# Fitting a helical minibinder to a WD40 repeat surface

A surface of strands and loops poses a double chemical problem: a binder must cover exposed hydrophobic side chains while finding partners for the backbone groups and charges among them. The target here was a WD40 repeat domain-containing protein from Bacillota, and the binder had 80 residues.

Target sequence: MVEKNLIIDNIYISPYEKYAVLYANTFITIFDMEENKLFRVNMKYVSNTHITYDNQLLIGSTTGSNIFIYDLKEKNII

Starting binder: SREEMFIAVERLIHLMFKGVSLEKRRAFFRKLQKAKTSKEQKEVLANAAEKTLKYAEKTGEASEEFLKEYKEVLSFVKNN

Co-folded model of the target and the binder:
């Protein structure tokens, strides 16, 4: 029986294991493993993400079919 | 609440990896990624946090304020 109420819904590990993307509730939070920094992406209802091979950009979609681009270095939505 | 639990987990992760090697951070997230239940997620979190807490206490380099917060957050995660 799969438990439906996980603490962390999903974890995506970026190329070269630089970032861990934590999906929980309606938010995503990113852990920078190299810098030991944790930051919340200011976007809700994120349905899907991926990080570019060079670890510079997170490209995500929302449940409303909107696309956003997050700059992982500057920590903002472009 | 579920949000309170996730906030506590975020804080615990931040606290427990101060002074921890990059490879240990990566290994932790690989293990956490494989956990399929909330119980398994708690076990991965607690095991890593307890090992790191013991190390911090042994070295004596962490402040009493840091250790107090660490223990409080870890207890919350374990008991909820």
């Amino acid at each position: 029986m799969v438990e439906k109420n996980l603490i962390i819904d999903n974890i995506y590990i970026s190329p070269y294991e630089k970032y861990a993307v934590l999906y929980a509730n309606t938010f995503i939070t990113i852990f920078d493993m190299e810098e030991n920094k944790l930051f919340r992406v200011n976007m809700k209802y994120v349905s899907n993400t991926h990080i570019t091979y060079d670890n510079q950009l997170l490209i995500g979609s929302t449940t409303g079919s909107n696309i956003f681009i997050y700059d992982l270095k500057e920590k903002n939505i472009i | 609440s579920r949000e309170e639990m996730f906030i506590a987990v975020e804080r615990l992760i931040h606290l427990m990896f101060k002074g921890v090697s990059l490879e240990k951070r990566r290994a932790f997230f690989r293990k956490l990624q494989k956990a399929k239940t909330s119980k398994e997620q708690k076990e991965v979190l607690a095991n890593a946090a307890e090992k790191t807490l013991k190390y911090a206490e042994k070295t004596g380099e962490a402040s009493e304020e840091f250790l107090k917060e660490y223990k409080e957050v870890l207890s919350f995660v374990k008991n909820n």

All structures and binding effects described here were computed, and none is an experimental result. Each round mutated the reference, meaning the best design up to that point. Mutated residues always belong to the binder.

## The hydrophobic patch and its rim

In round 1, glutamate in place of Lys18 was predicted to be tolerated, with no real gain or loss. Both side chains only grazed target Asn36 from helix 1, which may explain why reversing the charge mattered so little. The reference kept lysine.

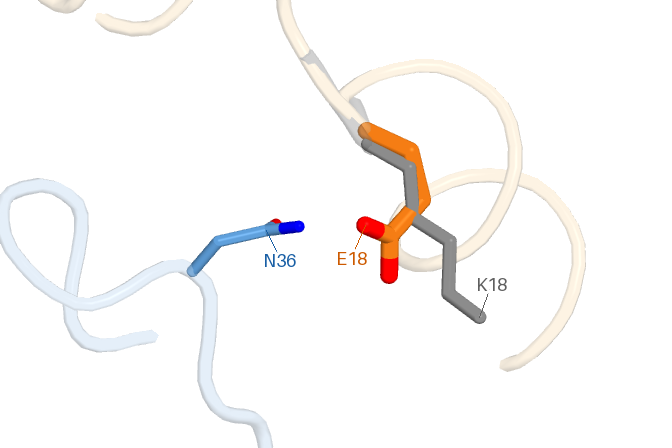
Glutamate in place of Lys18 near target Asn36, with the old side chain gray, the new one orange and target residues blue. The close-ups each come from a single predicted structure, whose polar contacts are dashed; some don't hold up in repeat predictions, and the text doesn't count them.

Round 2 put tryptophan in place of Phe29, a mutation predicted to be neutral. This helix 2 position lay against a hydrophobic patch formed by target Ala20, Leu22, Phe31 and Met33. The larger ring also reached target Ile11, but binder Glu10 lost its packing on target Leu38. The patch apparently had room for extra bulk without rewarding it, and phenylalanine stayed.

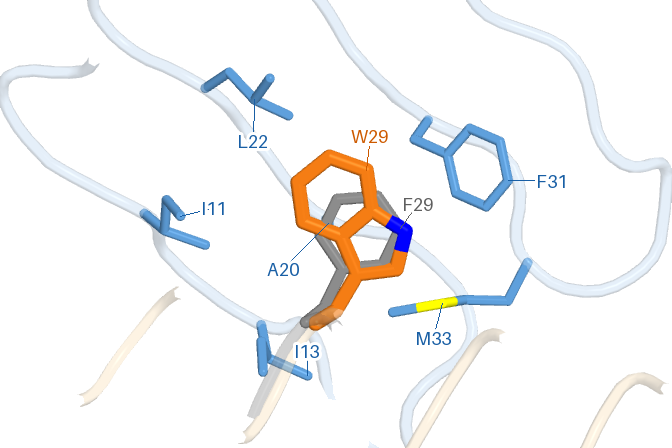
Tryptophan in place of Phe29, with target Ile11, Ala20, Leu22, Phe31 and Met33.

Leucine in place of Arg25 and tyrosine in place of Arg26, combined in round 3, were predicted to be severely damaging. Arg25 had hydrogen-bonded to the backbone of target Met33, while Arg26 had bonded to the backbone of target Tyr16 and Glu17 and formed a salt bridge with target Glu34. The replacements offered only packing, and binder Arg30 also lost its salt bridge to target Glu17. These acidic loops probably suited long, positive hydrogen-bond donors, although neither mutation was tested alone. Both were discarded.

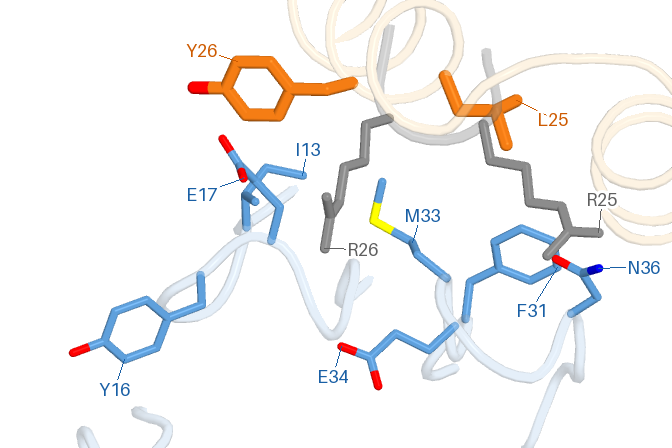
Leucine in place of Arg25 and tyrosine in place of Arg26, with target Tyr16, Glu17, Met33 and Glu34.

## The two ends of the helix 1 contact

For round 4, tyrosine in place of Val9 was predicted to be advantageous. Valine had reached only target Ile7, whereas the ring covered both Ile7 and Ile8 of that loop. Nearby contacts shifted too: binder Phe6 gained target Phe27, and a hydrogen bond to target Asn36 appeared at binder His14 as one disappeared at binder Phe17. Fuller coverage of the two isoleucines plausibly drove the gain, and this design became the reference.

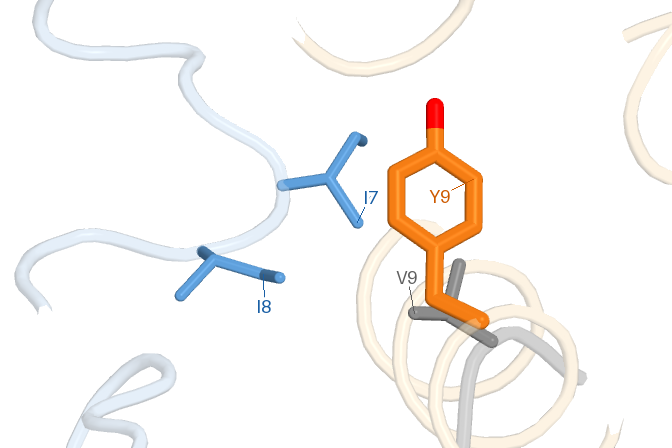
Tyrosine in place of Val9, with target Ile7 and Ile8.

Round 5 tried glutamate in place of Lys18 on the new reference, where it was predicted to be tolerated, again without benefit. This time it hydrogen-bonded to target Asn36. A bond at the rim competes with water and may be worth little. The mutation was not kept.

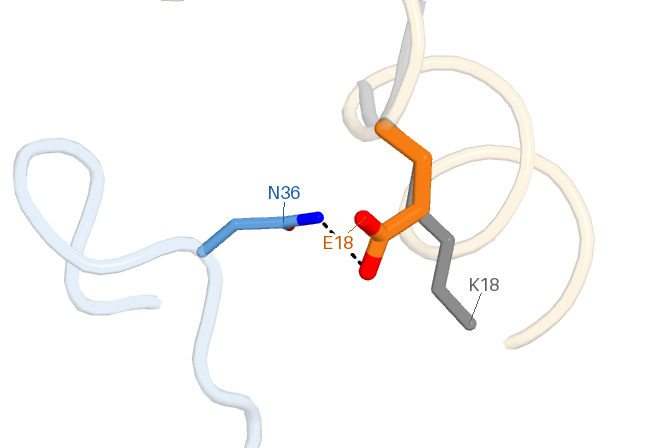
Glutamate in place of Lys18, with target Asn36.

## Helix 2 and its neighbouring contacts

Round 6 combined phenylalanine in place of Leu22, tyrosine in place of Phe29 and methionine in place of Arg30, and was predicted to be damaging. Binder position 22 lost contact with target Glu34, and position 29 with target Ile11 and Leu22. Methionine could not reproduce the salt bridge to target Glu17. A hydroxyl in a hydrophobic patch and a lost charge pair were both plausible costs, but could not be separated. The reference stood.

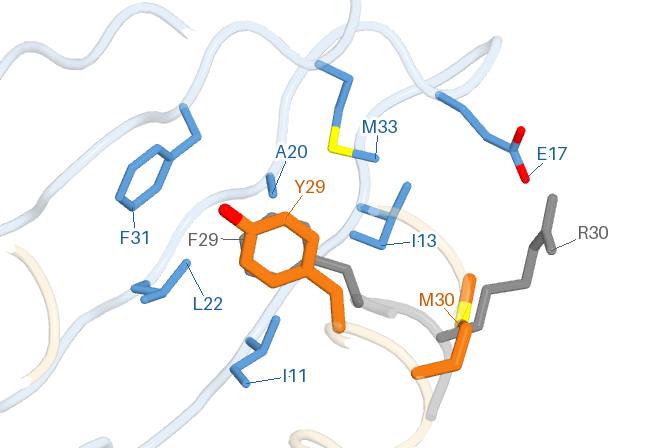
Tyrosine in place of Phe29 and methionine in place of Arg30, with target Ile11, Glu17, Leu22 and Phe31.

Aspartate in place of Gln33 was predicted to be damaging in round 7. Glutamine had hydrogen-bonded to the backbone of target Ile11 and packed against target Ile11 and Ile13, and only the Ile11 packing survived. Aspartate is shorter and normally cannot donate a hydrogen bond, so it was probably a poor match for this strand. Glutamine was retained.

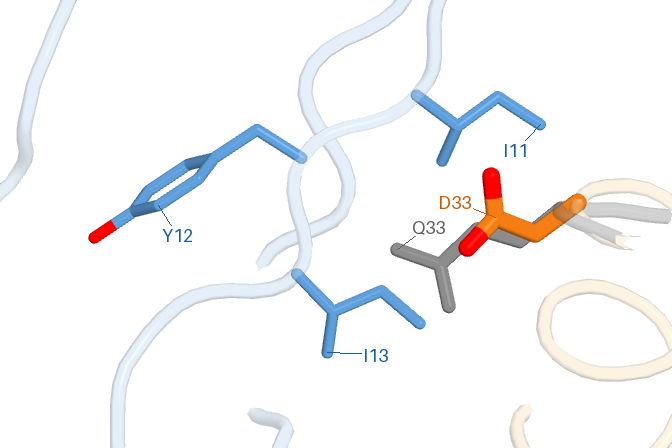
Aspartate in place of Gln33, with target Ile11, Tyr12 and Ile13.

Round 8 brought valine in place of Phe6, proline in place of Arg25 and arginine in place of Leu32, a set predicted to be damaging. Phe6 had spanned target Ile8, Leu22, Ala24 and Phe27, but valine reached only Ile7 and Ala24. Proline gave up the hydrogen bond to the backbone of target Met33 and may have strained helix 2. Arg32 brought a charge against target Ile8 and Ile11. Any of these could have contributed, and none was kept.

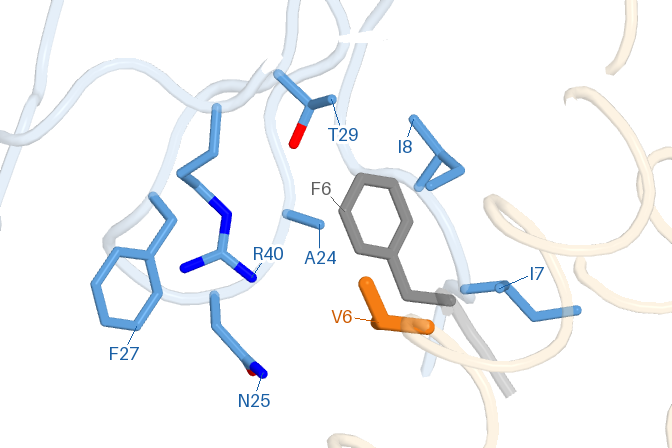
Valine in place of Phe6, with target Ile7, Ile8, Ala24 and Phe27.

In round 9, isoleucine in place of Tyr9, threonine in place of Arg25 and phenylalanine in place of Lys36 were together predicted to be severely damaging. No reliable binding arrangement emerged, so new contacts could not be assigned. The variant gave up the ring covering target Ile7 and Ile8, a donor to the backbone of target Met33, and a loop lysine that merely brushed target Leu6. Which loss mattered remained unclear, and the reference was unchanged.

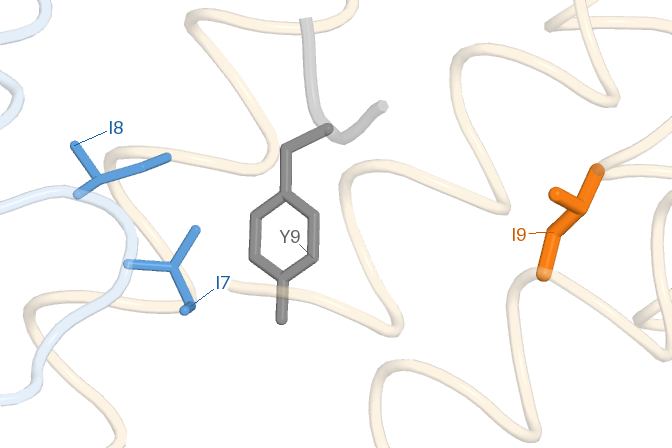
Isoleucine in place of Tyr9 beside target Ile7 and Ile8, with the variant laid onto the earlier design's pose.

## Packing positions and the binder's loops

Round 10 joined leucine in place of Met5, glutamate in place of Lys18 and leucine in place of Val20, and was predicted to be advantageous. Leu5 packed on target Ile7 as methionine had, Glu18 hydrogen-bonded to target Asn36, and binder Phe17 gained packing on that asparagine. Position 20, in a loop, made no lasting target contact before or after. Glu18 alone had been neutral, which pointed to the leucines or the combination, though the contacts did not settle it. All three entered the reference.

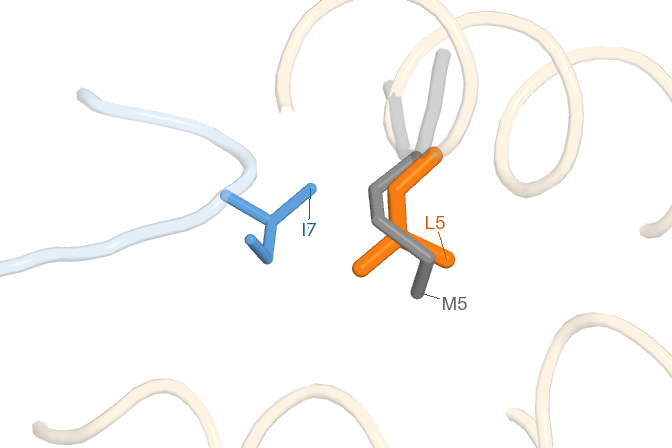
Leucine in place of Met5, with target Ile7.

Methionine in place of Phe29 and serine in place of Ala48 followed in round 11, and the pair was predicted to be advantageous. Methionine kept target Ile11, Ala20, Leu22 and Met33, and traded target Phe31 for Ile13. Binder Phe17 picked up target Phe31, and binder Arg25 added a hydrogen bond to the backbone of target Glu34. A flexible chain may have fitted the patch better than a ring, but Ser48, which had no steady target contact, could have acted through helix 3. Both were carried forward.

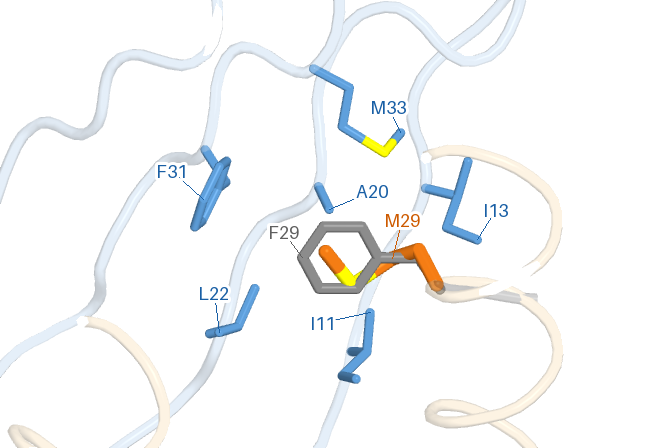
Methionine in place of Phe29, with target Ile11, Ile13, Ala20, Leu22, Phe31 and Met33.

Round 12, with valine in place of Leu22 and phenylalanine in place of Gln41, was predicted to be damaging. Valine no longer reached target Met33. From helix 3, Gln41 had hydrogen-bonded to the backbone of target Ile7 and Ile8, whereas the ring could only pack on target Ile8 and Ile11. Leaving that backbone without its partner was a likely cost, though the valine may have shared responsibility. Neither mutation was adopted.

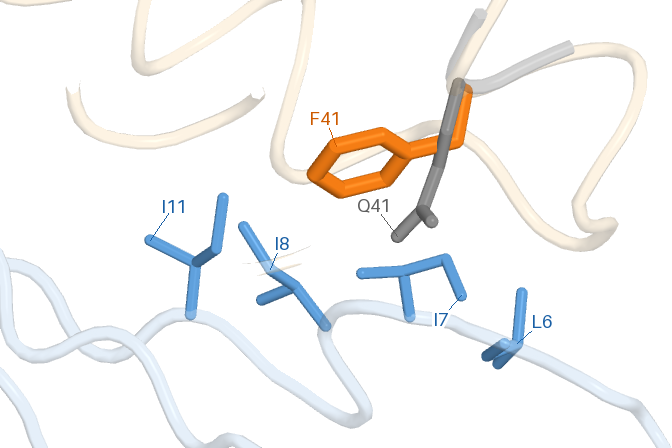
Phenylalanine in place of Gln41, with target Leu6, Ile7, Ile8 and Ile11.

In round 13, leucine in place of Lys36 was predicted to be severely damaging. The lysine had made only glancing contact with target Glu3 and Leu6, yet the variant had no dependable docked position. The contacts did not explain so large an effect. Round 9 had also made this position hydrophobic, suggesting that its charge or polarity mattered. Lysine stayed.

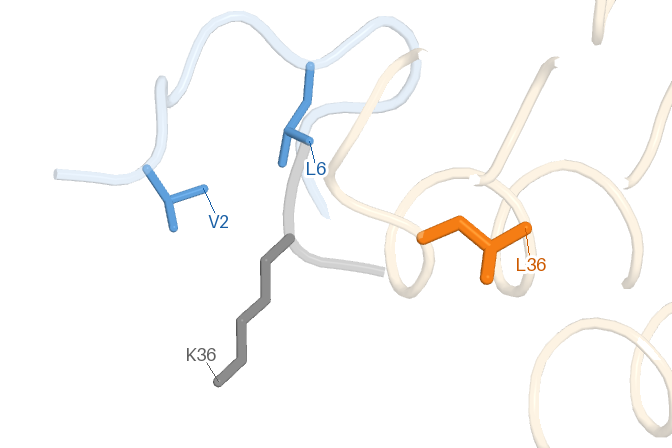
Leucine in place of Lys36 near target Val2 and Leu6, with the variant laid onto the earlier design's pose.

## The binding face of helix 1

Round 14 paired tyrosine in place of Phe6 with lysine in place of His14, and was predicted to be tolerated, with no net change. Tyrosine preserved most of the ring's packing and added hydrogen bonds to target Thr29 and the backbone of target Leu22. Lysine kept the hydrogen bonds to target Asn36 and the packing on target Leu38. The new bonds may only have repaid the cost of burying a hydroxyl. The reference remained as it was.

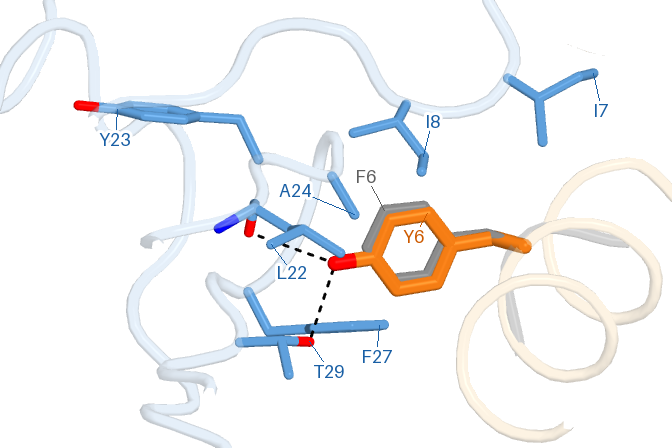
Tyrosine in place of Phe6, with target Ile8, Leu22, Phe27 and Thr29.

Threonine in place of Arg2, in round 15, was predicted to be neutral. It gave up both a salt bridge with target Asp9 and a hydrogen bond to the backbone of target Leu6. At the tip of the helix, these were probably exposed to water and contributed little. With nothing gained, arginine was retained.

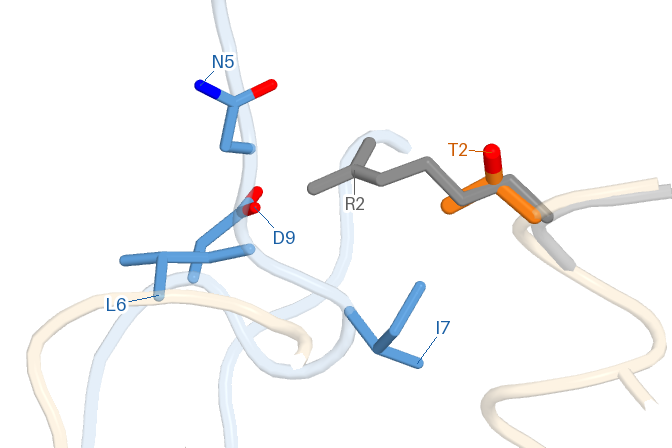
Threonine in place of Arg2, with target Leu6, Ile7 and Asp9.

In round 16, leucine in place of Phe17 and aspartate in place of Glu18 were predicted to be damaging. Leucine scarcely reached target Phe31 and Asn36, on which the ring had packed, and aspartate lost the hydrogen bond to that asparagine. Since this bond had brought no benefit in round 5, the missing ring was the likelier cause, though it was not isolated. Both mutations were dropped.

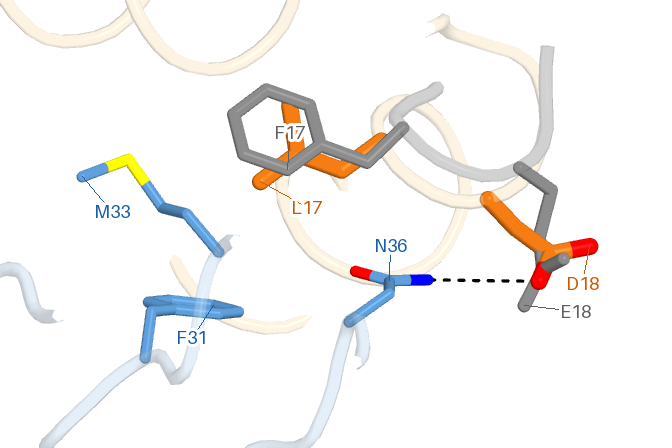
Leucine in place of Phe17 and aspartate in place of Glu18, with target Phe31, Met33 and Asn36.

## The whole interface

The best design overall came from round 11 and carried Leu5, Tyr9, Glu18, Leu20, Met29 and Ser48. It was predicted to bind far better than the starting design, with a confidently modelled interface.

Final binder: SREELFIAYERLIHLMFEGLSLEKRRAFMRKLQKAKTSKEQKEVLANSAEKTLKYAEKTGEASEEFLKEYKEVLSFVKNN

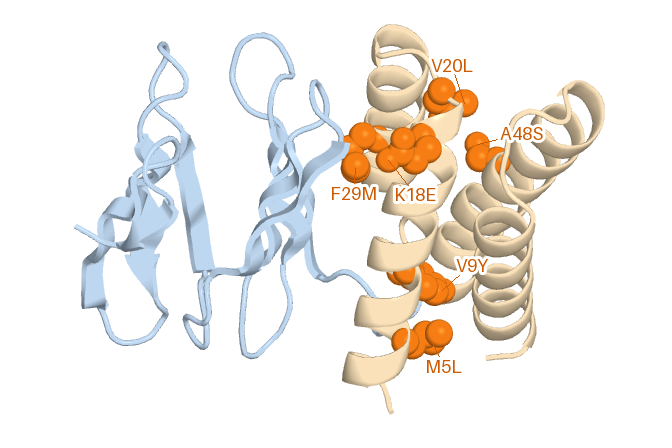
The final complex, with the target pale blue, the binder pale orange and side chains that differ from the start as orange spheres.

The predictions favored a hydrophobic centre on the binder: aromatic rings at positions 6 and 9 over target Ile7 and Ile8, another at 17 against target Phe31, and methionine at 29 in the patch around target Leu22. Around it, they favored long polar side chains, with Arg25, Arg26 and Arg30 facing the target's acidic loops, and Gln33 and Gln41 bonding to exposed target backbone. Only Tyr9 and Gln33 among these preferences were isolated by single mutations, while positions 2 and 18 appeared permissive. The predictions argued against shrinking the rings, replacing those hydrogen-bond donors with hydrophobic or short acidic residues, and putting a hydrophobic residue in place of binder Lys36.